User: The target is an SHSP domain-containing protein from Bacteroidota.

Target sequence: MSKKNVSKVKTYRYKDLSFPVSDNDDVYVEVKFKSNADIAATAINVPGPNDKEIEDSGIEVIGKGKDLRSEMTSIVTVVMFPSPVDDNIAMDYFINGKLIVSHDNPKTESENPIVVLLVKFPKL

Starting antibody Fv, numbered sequentially along each chain: VH: EVQLQQSGPELVKPGASVKMSCKASGYTFTSYLMHWVKQKPGQGLEWIGYIWAALDITKYNEKFKGKATLTSDKSSSTAYMELSSLTSEDSAVYYCARIQGKGYWGQGTLVTVSA VL: DIVMTQSPATLSVTPGDRVSLSCRASQSISDDVHWYRQKSHESPRLLIKYAKYRISGIPSRFSGSGSGSDFTLSINSVEPEDVGVYYCQNFLDYPLTFGSGTKLEIK

Backbone model:
Amino acid sequence: MSKKNVSKVKTYRYKDLSFPVSDNDDVYVEVKFKSNADIAATAINVPGPNDKEIEDSGIEVIGKGKDLRSEMTSIVTVVMFPSPVDDNIAMDYFINGKLIVSHDNPKTESENPIVVLLVKFPKL
Amino acid sequence: EVQLQQSGPELVKPGASVKMSCKASGYTFTSYLMHWVKQKPGQGLEWIGYIWAALDITKYNEKFKGKATLTSDKSSSTAYMELSSLTSEDSAVYYCARIQGKGYWGQGTLVTVSA
Amino acid sequence: DIVMTQSPATLSVTPGDRVSLSCRASQSISDDVHWYRQKSHESPRLLIKYAKYRISGIPSRFSGSGSGSDFTLSINSVEPEDVGVYYCQNFLDYPLTFGSGTKLEIK
């Protein structure tokens, strides 16, 4: 049985992520995009109106702990036009300086991954 | 296009202080750490610290605590470093750098401490 | 502090030579190492991030390898423009630390 075509969009889901924070903590997300691509765009959807975006690598404040508890926060990275010389697509995700997900997929599995993190912020 | 433009060279006397600037353009200033690096003439690179302007968070190499003070101005997208109690050991080129992503470095600010 | 040890200190070569520059970390840093080249009177230029990912615009003759504590920057055919000092850098943990550099010279 042949493997699926690498050009297919594959979604990689990291569910049930939990990051306890105090009500008054500033919560910030960092993406370290390790490989290379023309487009590596991260959308951060939080409860309320303060959604954020990161191009390539970057850090964004997403809110206070108390404001993030009501619903899940989604962090979604879309990668397009990865460098032809890289064998892998890789990025690391941090919340408040702590690594929460390290993603790495071979391009033979997907050249256009969608990486989805679903995060809750329970009271510390 | 990302650019980091540093202030010009400084000739200063021992015991004085100097404050240099690094103006960032072509990207969202608050979305990245600004690092500072020292290079003495003919020598290697030493990390001084960073500032994250979004929350005014700084982190220092212990070696430079009390020597260097990092600040920023979000409205002008400018990071600053002040060096105090200057000695001949502080004579160096000082770089600002955005290390995250593709790596961007300023052109350097030469500080010469001379009696 | 993580110590980054580079060897050799100086490397004198003829254009077209294949060279390898070594960098050893005092503890495992996974793939959290960056490689820079600094030409005379210029700022450092990032060549390779995270041990092996070549930055856009860097010639294909440059490659990086290694994981853990031993890392190599390779130039498969040295050109005259490659003269400069090459630094590896720990990017795992603070303080960020650089190796002492390898100076690449043309005979």

Advisor: All structures and binding outcomes here are computed, not measured.

User: The first mutant changes light aspartate 31 to asparagine and light lysine 52 to valine. Asp31 forms a salt bridge with target Lys34, and Lys52 grazes target Asn88. Does the modelled complex tighten or loosen?

Advisor: It loosens, so the starting design remains the reference. Light Asn31 only hydrogen-bonds to Lys34, and light Val52 has no lasting contact. Losing the charge pair is a plausible cause.

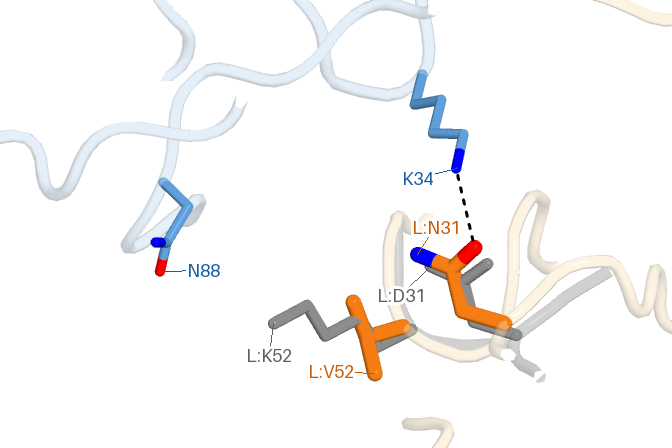
Light aspartate 31 to asparagine and lysine 52 to valine near target Lys34 and Asn88, with old side chains gray, new ones orange and the target blue. Each close-up shows one of several predicted models, with close polar atoms joined by dashes; some don't hold up in repeat predictions, and the text doesn't count them.

User: Take heavy tyrosine 32 to histidine and heavy leucine 55 to phenylalanine. Tyr32 hydrogen-bonds to the backbone of target Glu55 and Ser57 and rests against Ser57 and Gly58; Leu55 lies against target Asp26 and Val61. Is this a predicted improvement?

Advisor: No, a large step backward. Heavy His32 keeps only the Ser57 bond, heavy Phe55 keeps only Val61, and heavy Leu33 leaves target Ile59. The new rings probably fit this strand surface less closely.

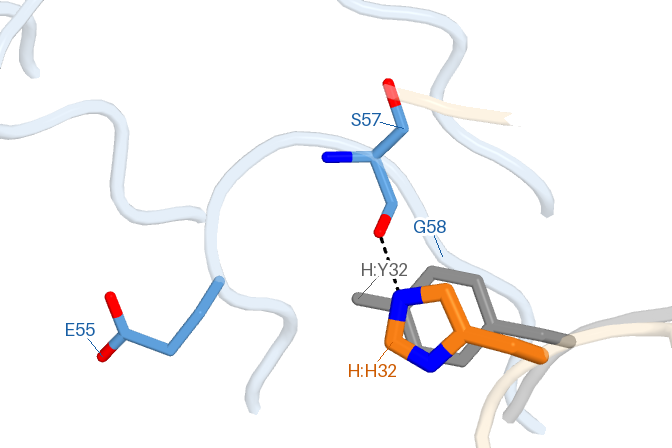
Heavy tyrosine 32 to histidine, with target Glu55, Ser57 and Gly58.

User: What about heavy serine 31 to arginine, light tyrosine 53 to methionine and light isoleucine 55 to threonine? Ser31 hydrogen-bonds to target Glu60 and the Ile59 backbone, Tyr53 covers target Lys34, Ser35 and Asp86, and Ile55 brushes target Asn36. Would ordering this give me a better binder?

Advisor: No, a much worse one is predicted. The mutant cannot be placed reliably on the target, so its contacts offer no explanation.

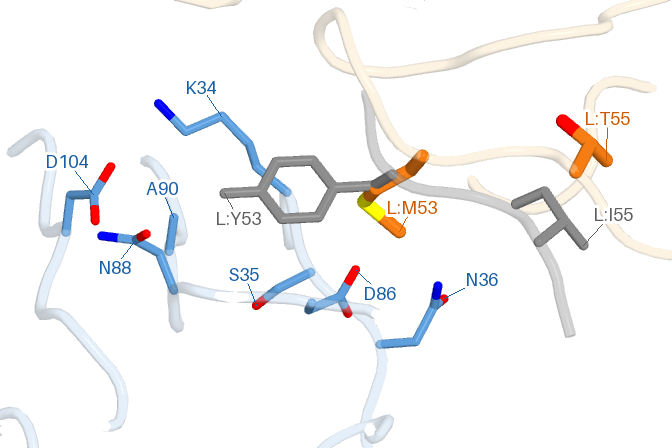
Light tyrosine 53 to methionine and isoleucine 55 to threonine, near target Lys34, Ser35, Asn36 and Asp86.

User: In light CDR2, Lys52 skims target Asn88 and the Arg54 backbone hydrogen-bonds to target Asn36. Are lysine 52 to aspartate and arginine 54 to threonine predicted to strengthen or weaken binding?

Advisor: They are predicted to weaken it greatly, and the pose is again uncertain. Removing two positive charges and adding a negative one near target Asp86 may be unfavorable.

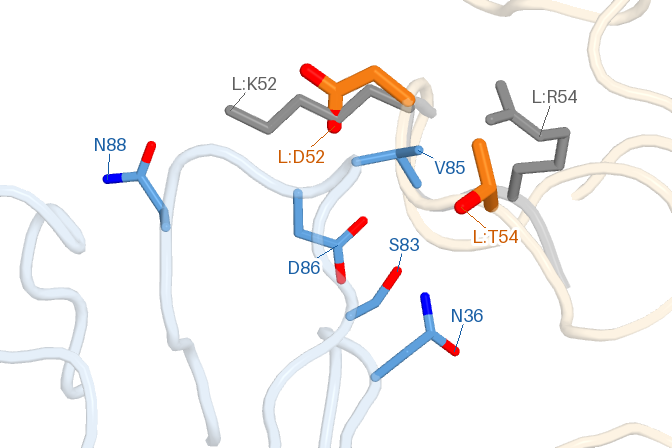
Light lysine 52 to aspartate and arginine 54 to threonine, overlaid on the reference pose near target Asn36, Asp86 and Asn88.

User: Consider heavy leucine 55 to isoleucine, heavy glutamine 100 to asparagine and light isoleucine 55 to serine. The old residues respectively meet target Asp26 and Val61, hydrogen-bond to Glu30, and graze Asn36. How would binding shift?

Advisor: It would likely weaken. Heavy Asn100 keeps the Glu30 bond, but heavy Ile55 loses Asp26 and light Ser55 has no steady partner. Heavy Trp52 gains target Glu60 while heavy Leu33 loses Ile59, suggesting disturbed hydrophobic packing.

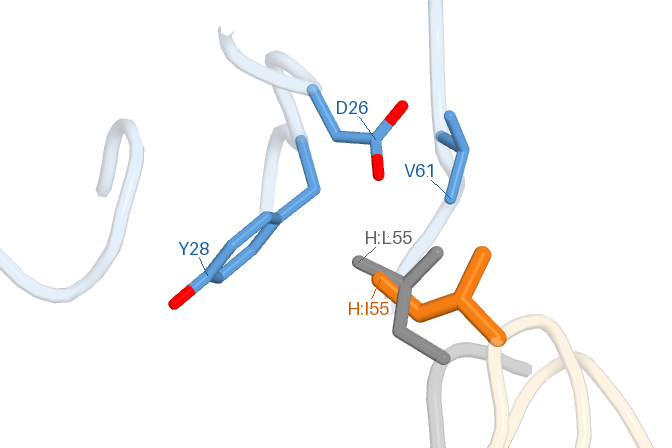
Heavy leucine 55 to isoleucine, with target Asp26, Tyr28 and Val61.

User: Now try heavy glutamine 100 to serine, at that CDR3 hydrogen bond to target Glu30, with light isoleucine 55 to leucine, beside target Asn36. Does the modelled complex tighten or loosen?

Advisor: It tightens, and this mutant becomes the reference. Heavy Ser100 only brushes target Glu30 and Ser57, and light Leu55 still grazes Asn36. The hydrogen bond appears dispensable, but the contacts do not explain the gain.

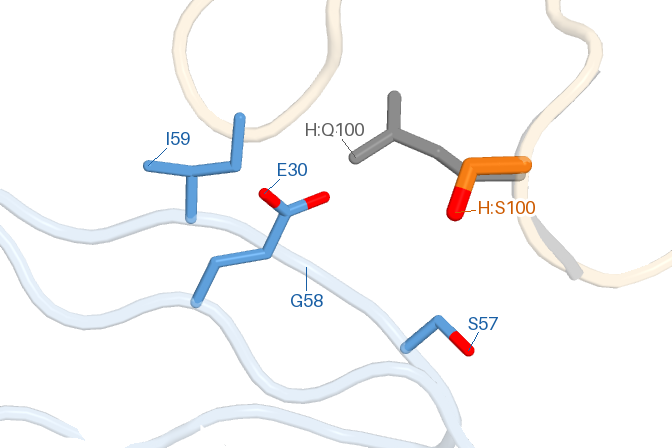
Heavy glutamine 100 to serine, with target Glu30, Ser57, Gly58 and Ile59.

User: Heavy Ala54 and heavy Lys102 make only glancing contact with target Val61 and Asp56, respectively. Are alanine 54 to glycine and lysine 102 to glycine a predicted improvement?

Advisor: Yes, and both carry into the new reference. Neither glycine holds a contact, but heavy Leu55 and Ile57 now lie against target Tyr28. Extra room or flexibility may let heavy CDR2 settle onto that ring.

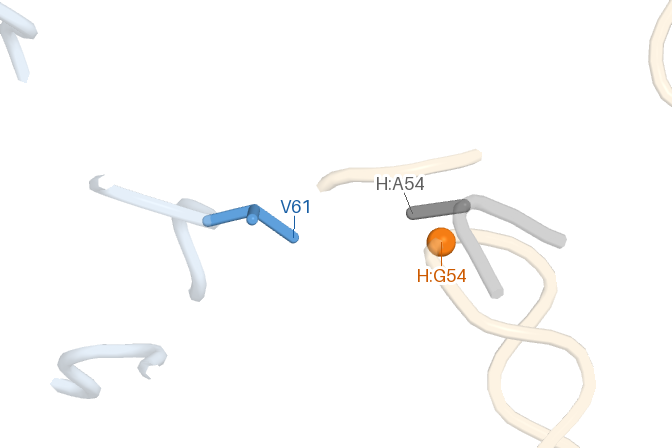
Heavy alanine 54 to glycine, with target Val61.

User: Next are light aspartate 32 to asparagine, valine 33 to leucine and phenylalanine 91 to glutamate. Asp32 sits near target Asp92, Val33 has no steady contact, and Phe91 skims target Lys32. Would ordering this give me a better binder?

Advisor: Yes, a better one is predicted, and it becomes the reference. Light Glu91 forms a salt bridge with Lys32, neutral light Asn32 just touches Asp92, and light Leu33 stays off the target. Adding an attraction and removing a repulsion probably help, though their shares are unknown.

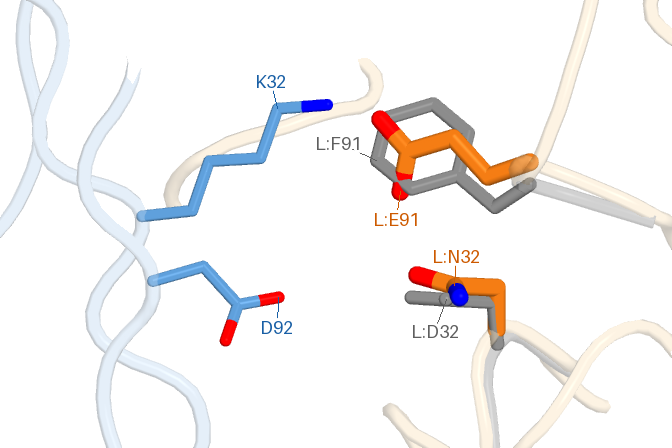
Light phenylalanine 91 to glutamate and aspartate 32 to asparagine, with target Lys32 and Asp92.

User: Light Asp31 pairs with target Lys34, and light Tyr53 spans target Lys34, Ser35 and Asp86. Are aspartate 31 to glutamate and tyrosine 53 to valine predicted to strengthen or weaken binding?

Advisor: They are predicted to weaken it sharply. Light Glu31 loses the salt bridge despite keeping the charge, and light Val53 reaches only Ser35. Holding Lys34 seems to depend on side-chain length and shape too.

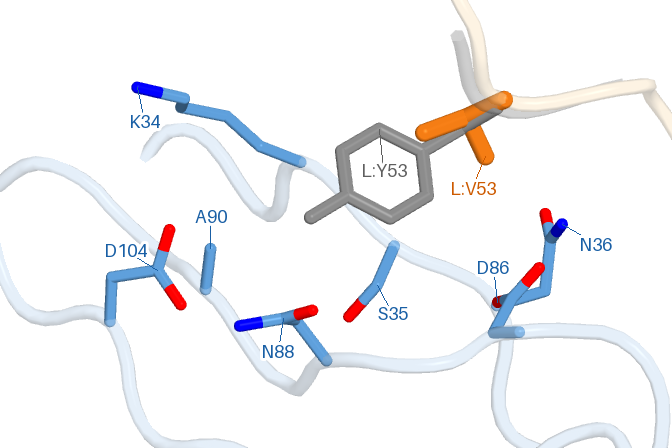
Light tyrosine 53 to valine, near target Lys34, Ser35 and Asp86.

User: Heavy Ser100 now lightly touches target Glu30 and Lys32, and heavy Gly101 brushes target Ser57. How would binding shift with serine 100 to lysine and glycine 101 to alanine?

Advisor: It would likely weaken a great deal. Heavy Lys100 gains a salt bridge to Glu30 but presses against the positive Lys32, while heavy Ala101 still brushes Ser57. Repulsion and crowding may outweigh the new bridge.

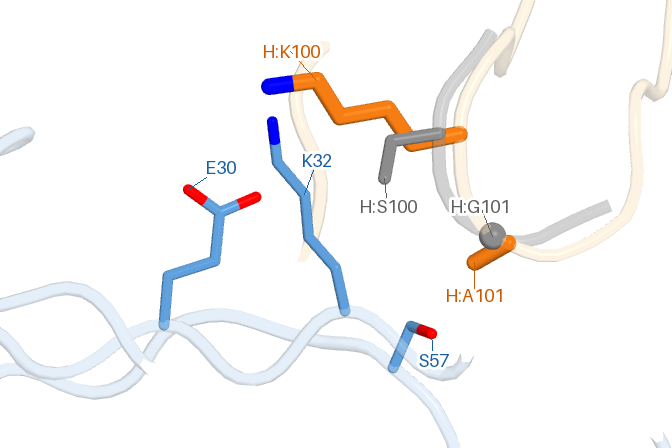
Heavy serine 100 to lysine and glycine 101 to alanine, with target Glu30, Lys32 and Ser57.

User: Take heavy leucine 55 to proline, light tyrosine 53 to arginine and light arginine 54 to valine. The old residues respectively cover target Asp26, Tyr28 and Val61, span Lys34, Ser35 and Asp86, and bond to Asn36. Does the modelled complex tighten or loosen?

Advisor: It loosens greatly. Heavy Pro55 keeps only Val61, and heavy Leu33 loses target Ile59. Light Arg53 trades Asp86 for a hydrogen bond to target Asn88, and light Val54 loses the Asn36 bond. The few new contacts apparently cannot offset losses on both chains.

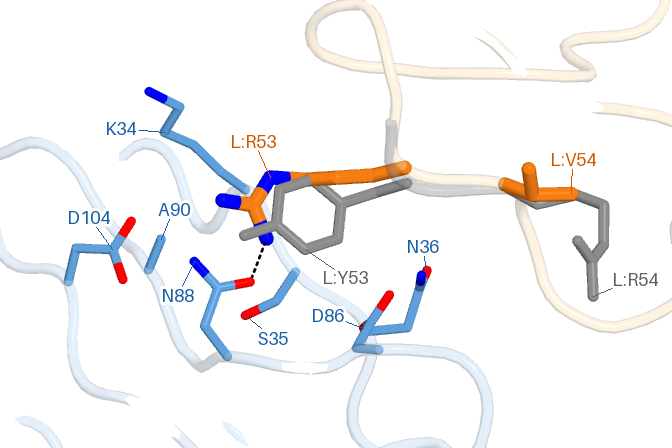
Light tyrosine 53 to arginine and arginine 54 to valine, near target Lys34, Asn36, Asp86 and Asn88.

User: Heavy Ser31 bonds to target Ile59 and Glu60, and light Tyr50 rests on target Lys34. Are serine 31 to alanine and tyrosine 50 to histidine a predicted improvement?

Advisor: No, a step backward. Heavy Ala31 keeps the backbone bond to Ile59 but lacks a hydroxyl for Glu60. Light His50 still meets Lys34, but light Lys49 loses its bond to the target Ser35 backbone. Either missing bond could contribute.

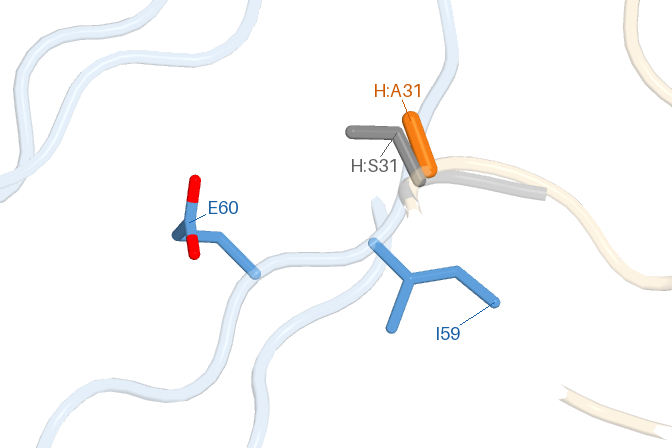
Heavy serine 31 to alanine, with target Ile59 and Glu60.

User: What about heavy leucine 33 to valine, light aspartate 31 to tyrosine and light tyrosine 50 to aspartate? Leu33 lies against target Ile59, while Asp31 and Tyr50 hold target Lys34. Would ordering this give me a better binder?

Advisor: No, a far worse one is expected. Heavy Val33 scarcely reaches Ile59, light Tyr31 has no stable contact, and light Lys49 again loses target Ser35. Light Asp50 touches Lys34 without a salt bridge, so the relocated charge probably cannot replace the original.

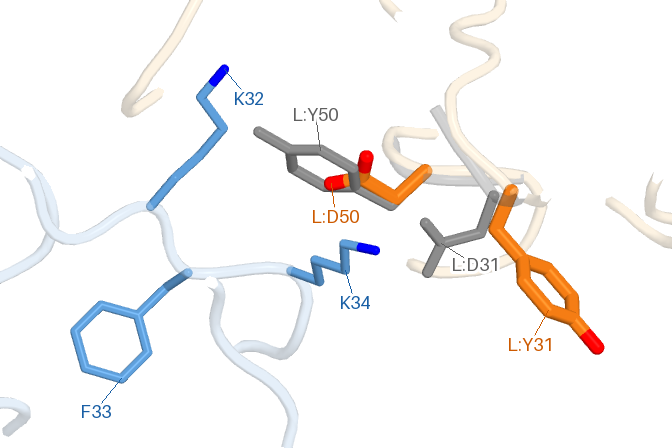
Light tyrosine 50 to aspartate and aspartate 31 to tyrosine, with target Lys32, Phe33 and Lys34.

User: Heavy Leu55 covers target Asp26, Tyr28 and Val61, and heavy Ser100 grazes target Glu30 and Lys32. Are leucine 55 to threonine and serine 100 to alanine predicted to strengthen or weaken binding?

Advisor: They are predicted to weaken it markedly. Heavy Thr55 loses the whole patch, heavy Ala100 only skims target Ser57, and heavy Leu33 leaves target Ile59. Despite some new contacts elsewhere, the lost hydrophobic packing is a likely cause.

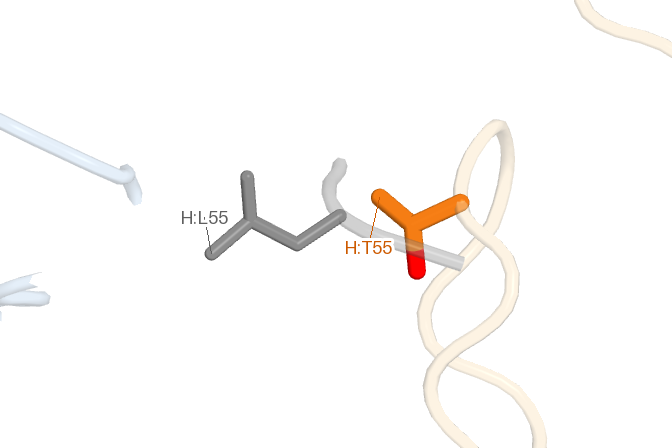
Heavy leucine 55 to threonine, with the reference overlaid on the mutant's pose and no target residue close enough to draw.

User: Which design is best overall, and what does this target want?

Advisor: The best is the current reference, with heavy Gly54, Ser100 and Gly102 and light Asn32, Leu33, Leu55 and Glu91. It is predicted to bind far better than the start, with a confidently modelled interface.

Its sequence: VH: EVQLQQSGPELVKPGASVKMSCKASGYTFTSYLMHWVKQKPGQGLEWIGYIWAGLDITKYNEKFKGKATLTSDKSSSTAYMELSSLTSEDSAVYYCARISGGGYWGQGTLVTVSA VL: DIVMTQSPATLSVTPGDRVSLSCRASQSISDNLHWYRQKSHESPRLLIKYAKYRLSGIPSRFSGSGSGSDFTLSINSVEPEDVGVYYCQNELDYPLTFGSGTKLEIK

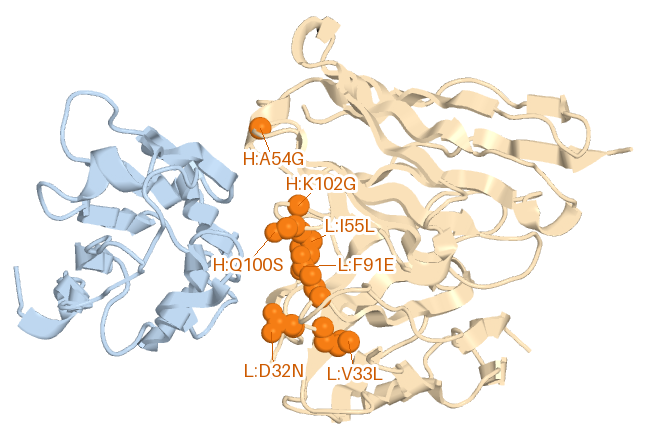
The final complex, with the target pale blue, the binder pale orange and side chains that differ from the start as orange spheres.

The predictions favor hydrophobic heavy Leu33, Trp52, Leu55 and Ile57 over target Tyr28, Ile59 and Val61. Alongside, they favor a small hydroxyl at heavy 31 for target Glu60 and a tyrosine at heavy 32 against Ser57 and Gly58.

On the light chain, they favor acidic Asp31 and Glu91 for target Lys34 and Lys32, aromatic Tyr50 and Tyr53 around Lys34, and Lys49 and Arg54 hydrogen-bonding to the loop at Ser35 and Asn36.

Since substitutions come in groups, single-position advice is an inference. The predictions argue against an acid facing target Asp92, a long positive side chain at heavy 100, and replacing light Asp31, light Tyr53 or heavy Leu55, even with something similar.